# Editing a minibinder against a Brevundimonas TIGR03067 protein

The target was a TIGR03067 domain-containing protein from Brevundimonas.

Target sequence: MFASIIASVALALATPPNFQDASRDISAKHEQAPLAGRWTGVMGLGDTEHPINLWFDPDERAGRFQIIGLTSDRNPIQSVTRRGDIVTFTLPSNPVHEFRGTINGARLTGTVRIGGSSNRFSVQRVR

Starting binder: MKLELLLDVPVSLEINGKEINNPPQRDKDGNLYLSYMEKDPDSPGKFKIVQVKIPKEKYPEELR

Backbone model:
């Protein structure tokens, strides 16, 4: 019966890697400013500036977008890729809207490429 | 051409049997345009952005 206590000690040894992984996941997200959540700001489109809303899922691999004056509903983001503070995400449009930005705390700013044209975008975290 | 997005005065147009309700965009001459995403028939799973001029009879009273 009390051999189970020794097995519990072995689980505790496996737990430090799990706790360390969870702690590193938390620390990695805090070392990198979190992307998940809602962001609001503007993007350029030709000579027009549109308010935009972005929602990134907790796993930071998917999300939704809304471009005020272009979309009536929230639409799924086609892809999200992050390397450090560089975030790339695309909208399922033709031509594709390709966003490449730098996240810095509560700000995510950069460029949106549409066809051969490049415009700027800037969003801030809502919460 | 710079367009001003008028967030507080949405306009509805029926386009291809669907009602589109979005804030219009206004140019420097006061013309209004409605933009929207529609399915791109040449690219399954993707959308294209379309902009149409709003007929003057559809202008919101606030913008007459």
């Amino acid at each position: 019966m009390f051999a189970s206590i020794i097995a519990s000690v072995a689980l505790a040894l496996a737990t430090p890697p799990n706790f360390q992984d969870a702690s590193r996941d938390i620390s990695a997200k805090h070392e990198q400013a979190p992307l998940a959540g809602r962001w609001t700001g503007v993007m350029g489109l030709g000579d027009t500036e549109h308010p935009i809303n972005l929602w990134f899922d907790p796993d930071e691999r998917a999300g939704r977008f809304q471009i005020i004056g272009l979309t009536s509903d929230r639409n799924p983001i086609q892809s999200v890729t992050r390397r450090g503070d560089i975030v790339t995400f695309t909208l399922p449009s033709n031509p594709v809207h390709e966003f490449r930005g730098t996240i810095n705390g509560a700000r995510l700013t950069g460029t949106v490429r549409i066809g051969g044209s490049s415009n700027r975008f800037s969003v801030q975290r809502v919460r | 051409m710079k367009l001003e997005l008028l967030l507080d005065v949405p306009v509805s147009l029926e386009i291809n049997g669907k009602e589109i309700n979005n804030p219009p965009q206004r140019d420097k001459d006061g013309n209004l345009y409605l933009s929207y995403m529609e399915k791109d028939p040449d690219s399954p799973g993707k959308f294209k952005i379309v902009q149409v001029k709003i007929p003057k009879e559809k202008y919101p009273e606030e913008l007459r």

All structures here were computed rather than measured, so read every effect on binding as a prediction.

Step 1. Met1Ile/Leu5His on the target: probable impairment. The binder's Leu5, on its first strand, had rested against target His50, while Met1 only grazed target Asp47. The variant had no reliable pose. A polar histidine may cover the target's ring less well than leucine, though either swap could have been responsible.

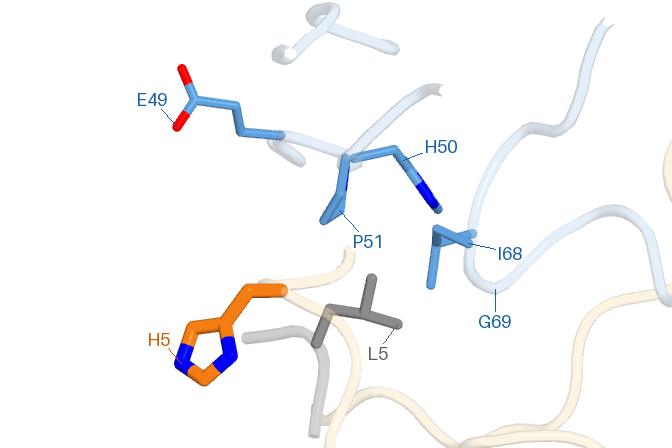
Leu5His overlaid on the earlier pose near target Glu49, His50 and Pro51, with the old side chain gray, the new one orange and target residues blue. The close-ups each come from a single predicted structure, whose polar contacts are dashed; only those that persist from model to model count as bonds in the text.

Step 2. The predicted effect of Lys2Ser/Met37Ala on binding was negative. The binder's Lys2 had only brushed target Asp47, but Met37, on the fifth strand, had packed against target Phe65 and Thr71 and shared a backbone hydrogen bond with Leu70. No convincing complex emerged, plausibly because alanine was too short to fill that space.

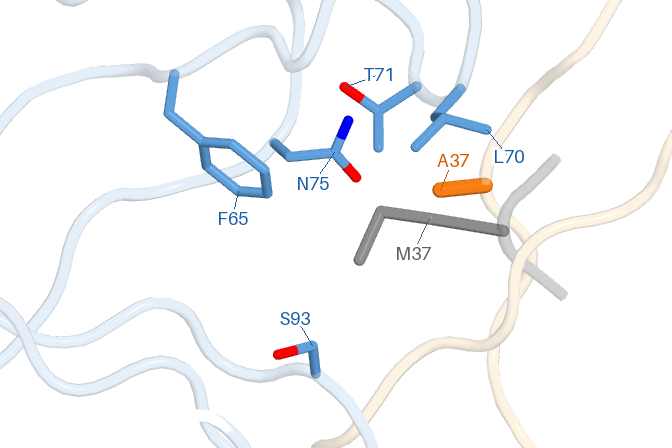
Met37Ala beside target Phe65, Leu70 and Thr71.

Step 3. The Ile20Val/Asp29Lys/Lys46Met variant was predicted to bind more tightly than the starting design, and became the running best. Binder positions 20 and 29 made no lasting target contact before or after. At loop position 46, methionine lay against target Pro92 and Ser93, as lysine had. An uncharged chain may suit that surface better, but the contacts did not explain the gain or single out a swap.

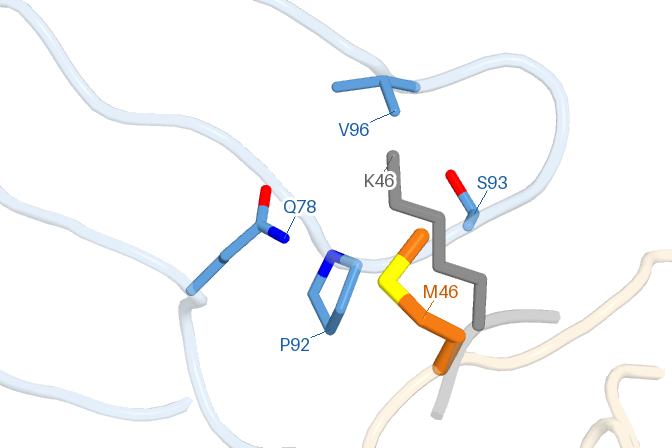
Lys46Met next to target Pro92 and Ser93.

Step 4. Owing to Pro23Gly/Phe47Tyr, the modeled complex weakened sharply and no longer had a dependable pose. The binder's Pro23 had sat on target Ile68. Its Phe47, on the sixth strand, had packed against target Pro92 and formed backbone hydrogen bonds with Pro92 and Asn94. Glycine may have loosened its loop, or tyrosine's hydroxyl may have been hard to accommodate.

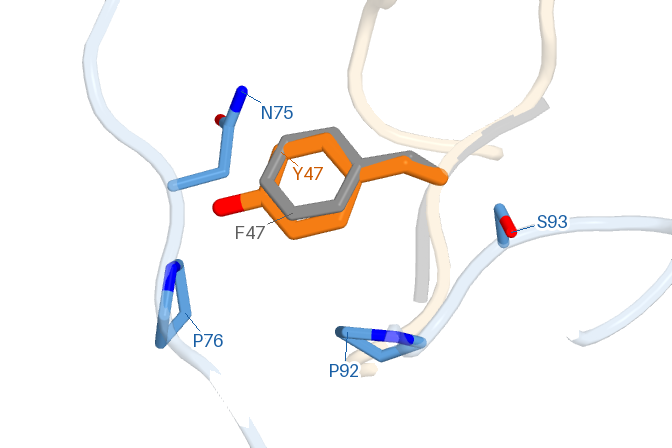
Phe47Tyr near target Asn75, Pro92 and Ser93.

Step 5. The Leu3Asp/Leu7Ile variant's predicted binding fell far below the running best, with no trustworthy pose. Both swaps were in binder loops, where Leu3 had made a backbone hydrogen bond to target Thr48 and Leu7 had leaned on target Pro51. Aspartate may have been repelled by the target's Asp47 and Glu49, and isoleucine, which branches closer to the backbone, may have fitted the proline poorly.

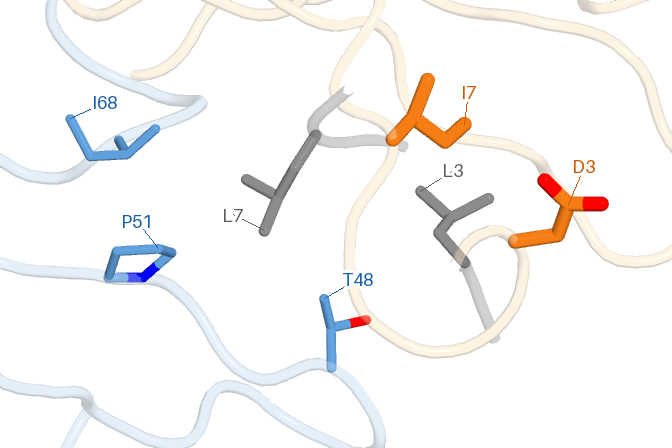
Leu3Asp/Leu7Ile overlaid on the earlier pose near target Thr48, Pro51 and Ile68.

Step 6. Lys2Ser/Ser35Arg on the target: probable improvement, and both swaps were kept. Binder position 2 went from packing on target Asp47 to skimming it. On the fifth strand, Ser35 had lightly touched target Gly69 and Leu70, and the longer arginine also reached Leu45 and His50. The binder's Pro23 gained packing on target Gly69, and its Met37 on Leu70, suggesting a snugger seat. Since Lys2Ser was tolerated here, Met37Ala looked the likelier culprit in step 2.

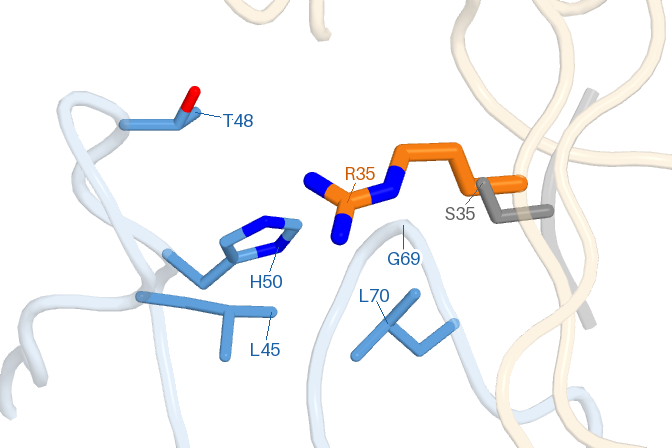
Ser35Arg among target Leu45, His50, Gly69 and Leu70.

Step 7. The predicted effect of Phe47Lys/Pro60Thr on binding was strongly negative, and the variant found no credible pose. The binder's Pro60 had made no steady contact with the target, so suspicion fell on position 47. Lysine put a charge where a nonpolar ring had met target Pro92, which may also have unsettled the backbone hydrogen bonds there.

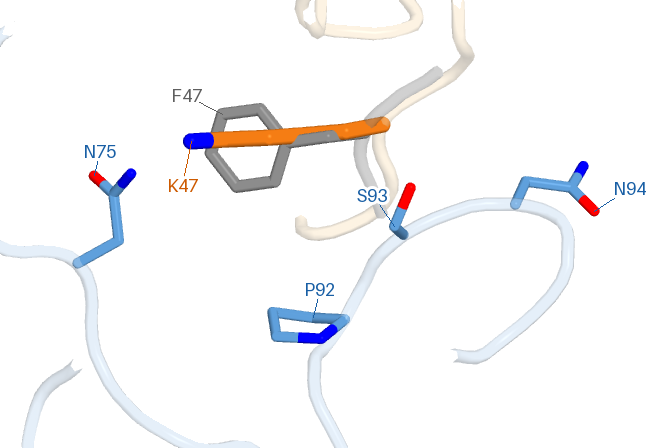
Phe47Lys overlaid on the earlier pose near target Pro92, Ser93 and Asn94.

Step 8. The Pro23Arg/Arg35Asp variant was expected to bind much less tightly than the running best. The binder's Pro23 had covered target Gly69, with Arg35 lightly touching the same loop. The pair replaced a compact, rigid residue with a bulky one, and a long positive side chain with a short negative one. Either could have caused the loss of a well-defined pose.

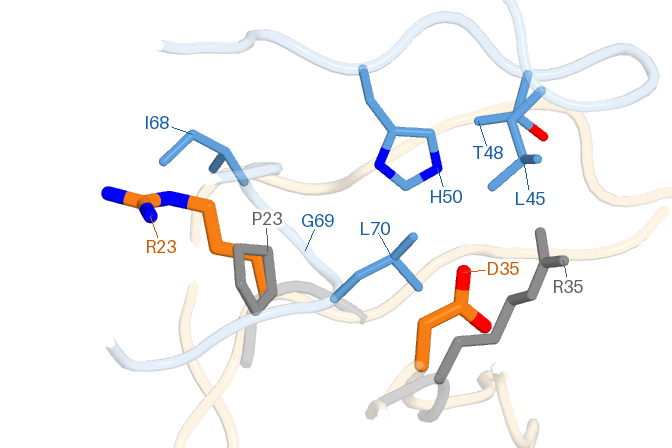
Pro23Arg/Arg35Asp overlaid on the earlier pose near target His50, Gly69 and Leu70.

Step 9. With Asn22Ser/Met37Phe, the modeled complex weakened greatly, and its arrangement became uncertain. The binder's Asn22, on the third strand, had rested on target Gly69, while Met37 had nestled among target Phe65, Leu70 and Thr71. A rigid ring may not have fitted where methionine could bend, although shortening position 22 could also have mattered.

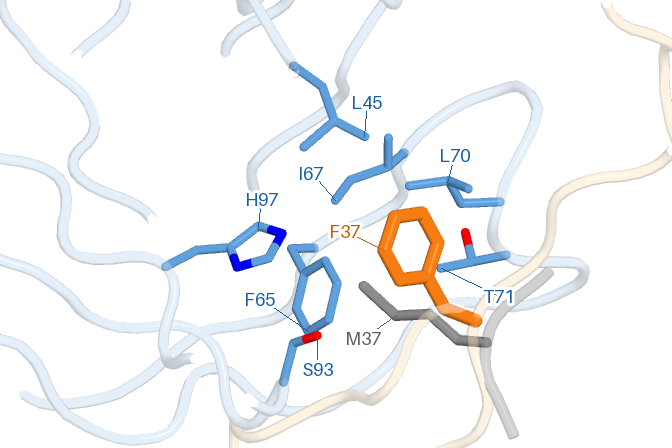
Met37Phe overlaid on the earlier pose near target Phe65, Leu70 and Thr71.

Step 10. The Leu3Thr/Phe47Leu variant's predicted binding paralleled the running best, which stayed in place. The binder's Thr3 still hydrogen-bonded to target Thr48. Its Leu47 kept the packing on target Pro92 and both backbone hydrogen bonds, and added contact with Asn75. Binder Gln25 also gained a hydrogen bond to target His50. Position 47 apparently needed a nonpolar side chain, though not necessarily an aromatic one.

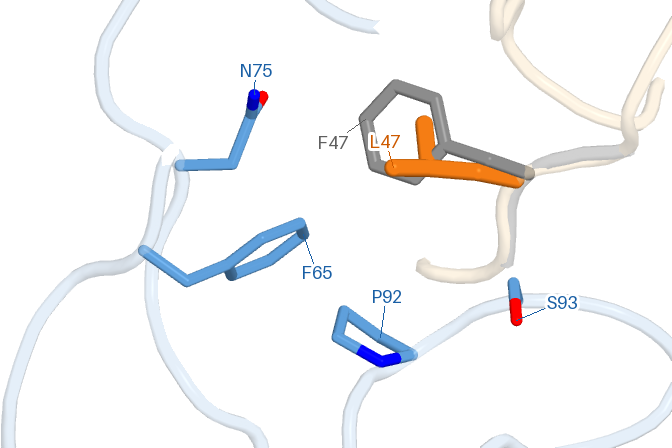
Phe47Leu beside target Asn75 and Pro92.

Step 11. Leu3Phe/Met37Leu on the target: probable severe impairment, with no reliable pose. Phenylalanine added bulk where the binder's backbone had bonded to target Thr48. Leucine kept position 37 nonpolar but introduced a branch beside target Phe65, Leu70 and Thr71. Together with the alanine and phenylalanine variants, this suggested a preference for methionine's slim, flexible chain, though position 37 was never changed alone.

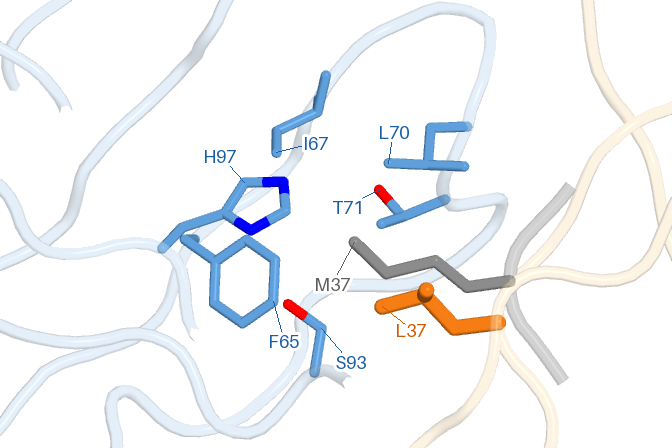
Met37Leu near target Phe65, Leu70 and Thr71.

Step 12. The predicted effect of Leu7Val/Gln25Ser on binding was negative. The binder's Val7 only grazed target Pro51, where leucine had packed, and Ile68. On the fourth strand, Gln25 had brushed target Thr48, His50 and Gly69, whereas serine reached only Thr48. Binder Arg35 gained a hydrogen bond to that threonine, but Leu3 lost its own. The shorter side chains seemed to leave the interface thinner.

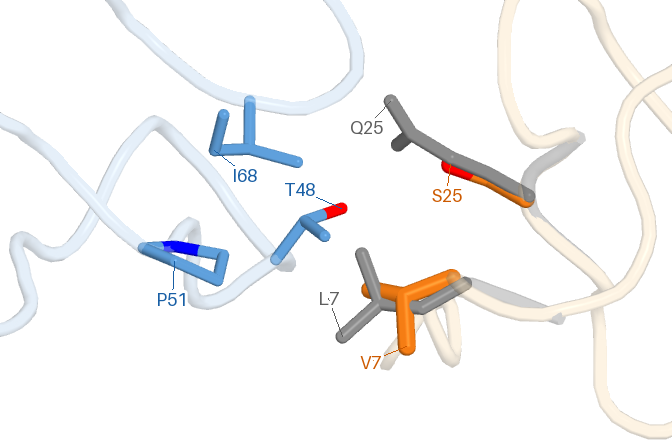
Leu7Val/Gln25Ser near target Thr48, Pro51 and Ile68, with the earlier binder overlaid on the new pose.

Step 13. The Ser2Tyr/Asn22Tyr variant was predicted to bind less tightly than the running best. The binder's Tyr2 packed on target Asp47, but Tyr22 traded asparagine's close fit on target Gly69 for glancing contacts from Gly69 to Ser72. Binder Tyr36, Met37 and Phe47 gained packing, while Leu7 came off target Pro51 and Ile49 off target Leu70. The large rings may have nudged the binder into a poorer position.

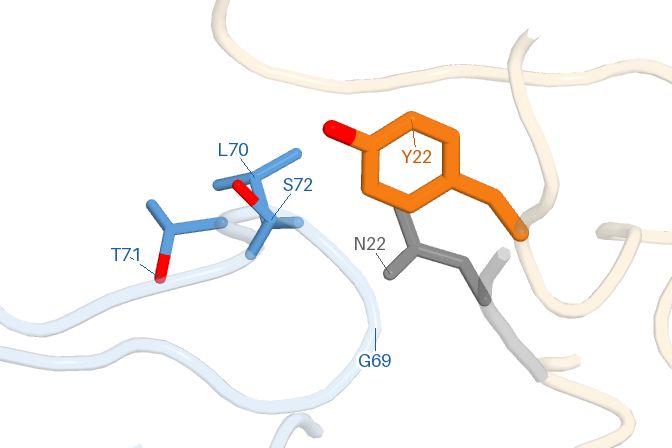
Asn22Tyr along target Gly69, Leu70, Thr71 and Ser72.

Step 14. Owing to Leu5Pro/Met46Ile/Val50Arg, the modeled complex weakened drastically and lacked a convincing pose. The binder's Leu5 had covered target His50, its Met46 had lain on target Pro92 and Ser93, and its Val50 had made no lasting contact. Proline lacks a backbone hydrogen-bond donor and could have disrupted the first strand, but the three effects could not be separated.

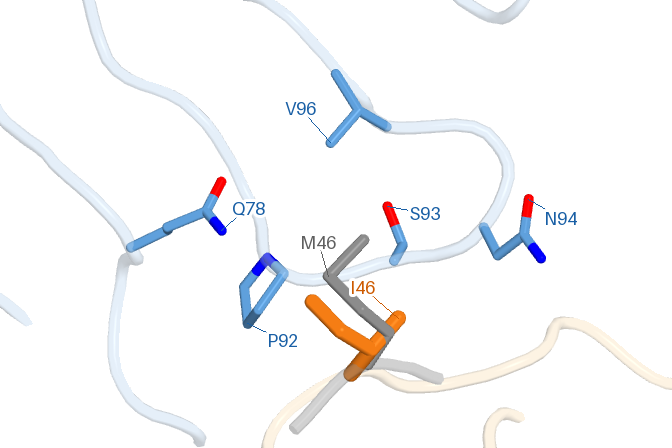
Met46Ile near target Pro92 and Ser93.

Step 15. The Gln25Leu/Asp40Leu variant's predicted binding far outperformed the running best, and both swaps were kept. The binder's Leu25 packed on target Thr48, which glutamine had only brushed. In a binder loop, Leu40 gave up aspartate's hydrogen bond to target Asn94 for a faint touch. The binder's N-terminus settled in, with Met1 against target Thr48 and Glu49 and Ser2 pairing its backbone with Asp47. These gains apparently outweighed binder Leu7 losing its packing on target Pro51, and Met37 its packing and backbone bond with target Leu70.

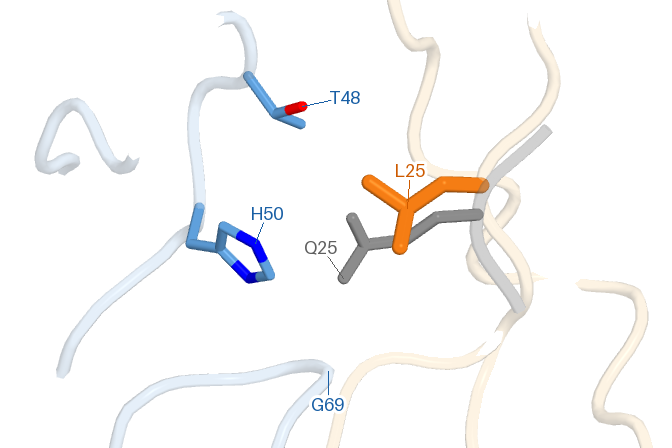
Gln25Leu near target Thr48, His50 and Gly69.

Step 16. Leu3Ile/Leu25Tyr/Ile49Thr on the target: probable large impairment. The binder's Ile3 made a backbone hydrogen bond to target Thr48, and Tyr25 left that residue to hydrogen-bond with target His50 and the Gly69 backbone. On the sixth strand, Ile49 had packed against target Leu45, Leu70 and His97, but threonine merely skimmed Leu70 and Ser93. Some earlier contacts returned, while the N-terminal ones gained in step 15 vanished. The new hydrogen bonds seemingly could not repay the lost packing.

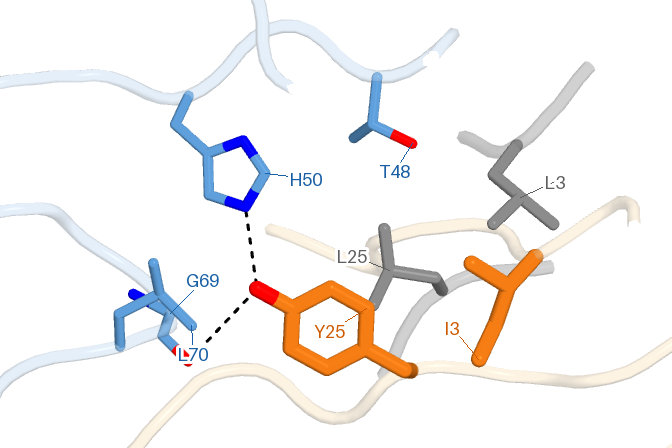
Leu3Ile/Leu25Tyr near target Thr48, His50 and Gly69.

The best design overall came from step 15. It carried Lys2Ser, Ile20Val, Gln25Leu, Asp29Lys, Ser35Arg, Asp40Leu and Lys46Met, and was predicted to bind far better than the start, with a confidently modeled interface.

Final binder: MSLELLLDVPVSLEINGKEVNNPPLRDKKGNLYLRYMEKLPDSPGMFKIVQVKIPKEKYPEELR

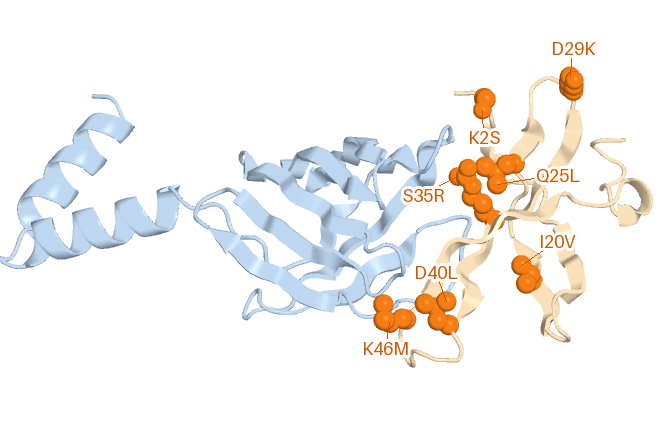
The final complex, with the target pale blue, the binder pale orange and side chains that differ from the start as orange spheres.

For this target, the predictions favored nonpolar packing anchored by backbone hydrogen bonds. At the core, they favored a flexible Met37 against target Phe65 and Thr71, and a hydrophobic Ile49 against target Leu45, Leu70 and His97. Binder position 47 suited phenylalanine or leucine, pairing its backbone with target Pro92 and Asn94, with Met46 alongside.

Along the target's Asp47 to His50 stretch, the favored binder residues were Met1, a small Ser2 bonded to Asp47, Leu25 on Thr48 and Leu5 on His50. Compact Asn22 and Pro23 covered target Gly69, and a long Arg35 hydrogen-bonded to target His50 and the Leu45 backbone.

The predictions argued against replacing binder Met37 or Leu5, putting polar groups at 47 or 49, or adding bulk at 22 and 23. Because swaps always came in groups, each of these preferences remained an inference.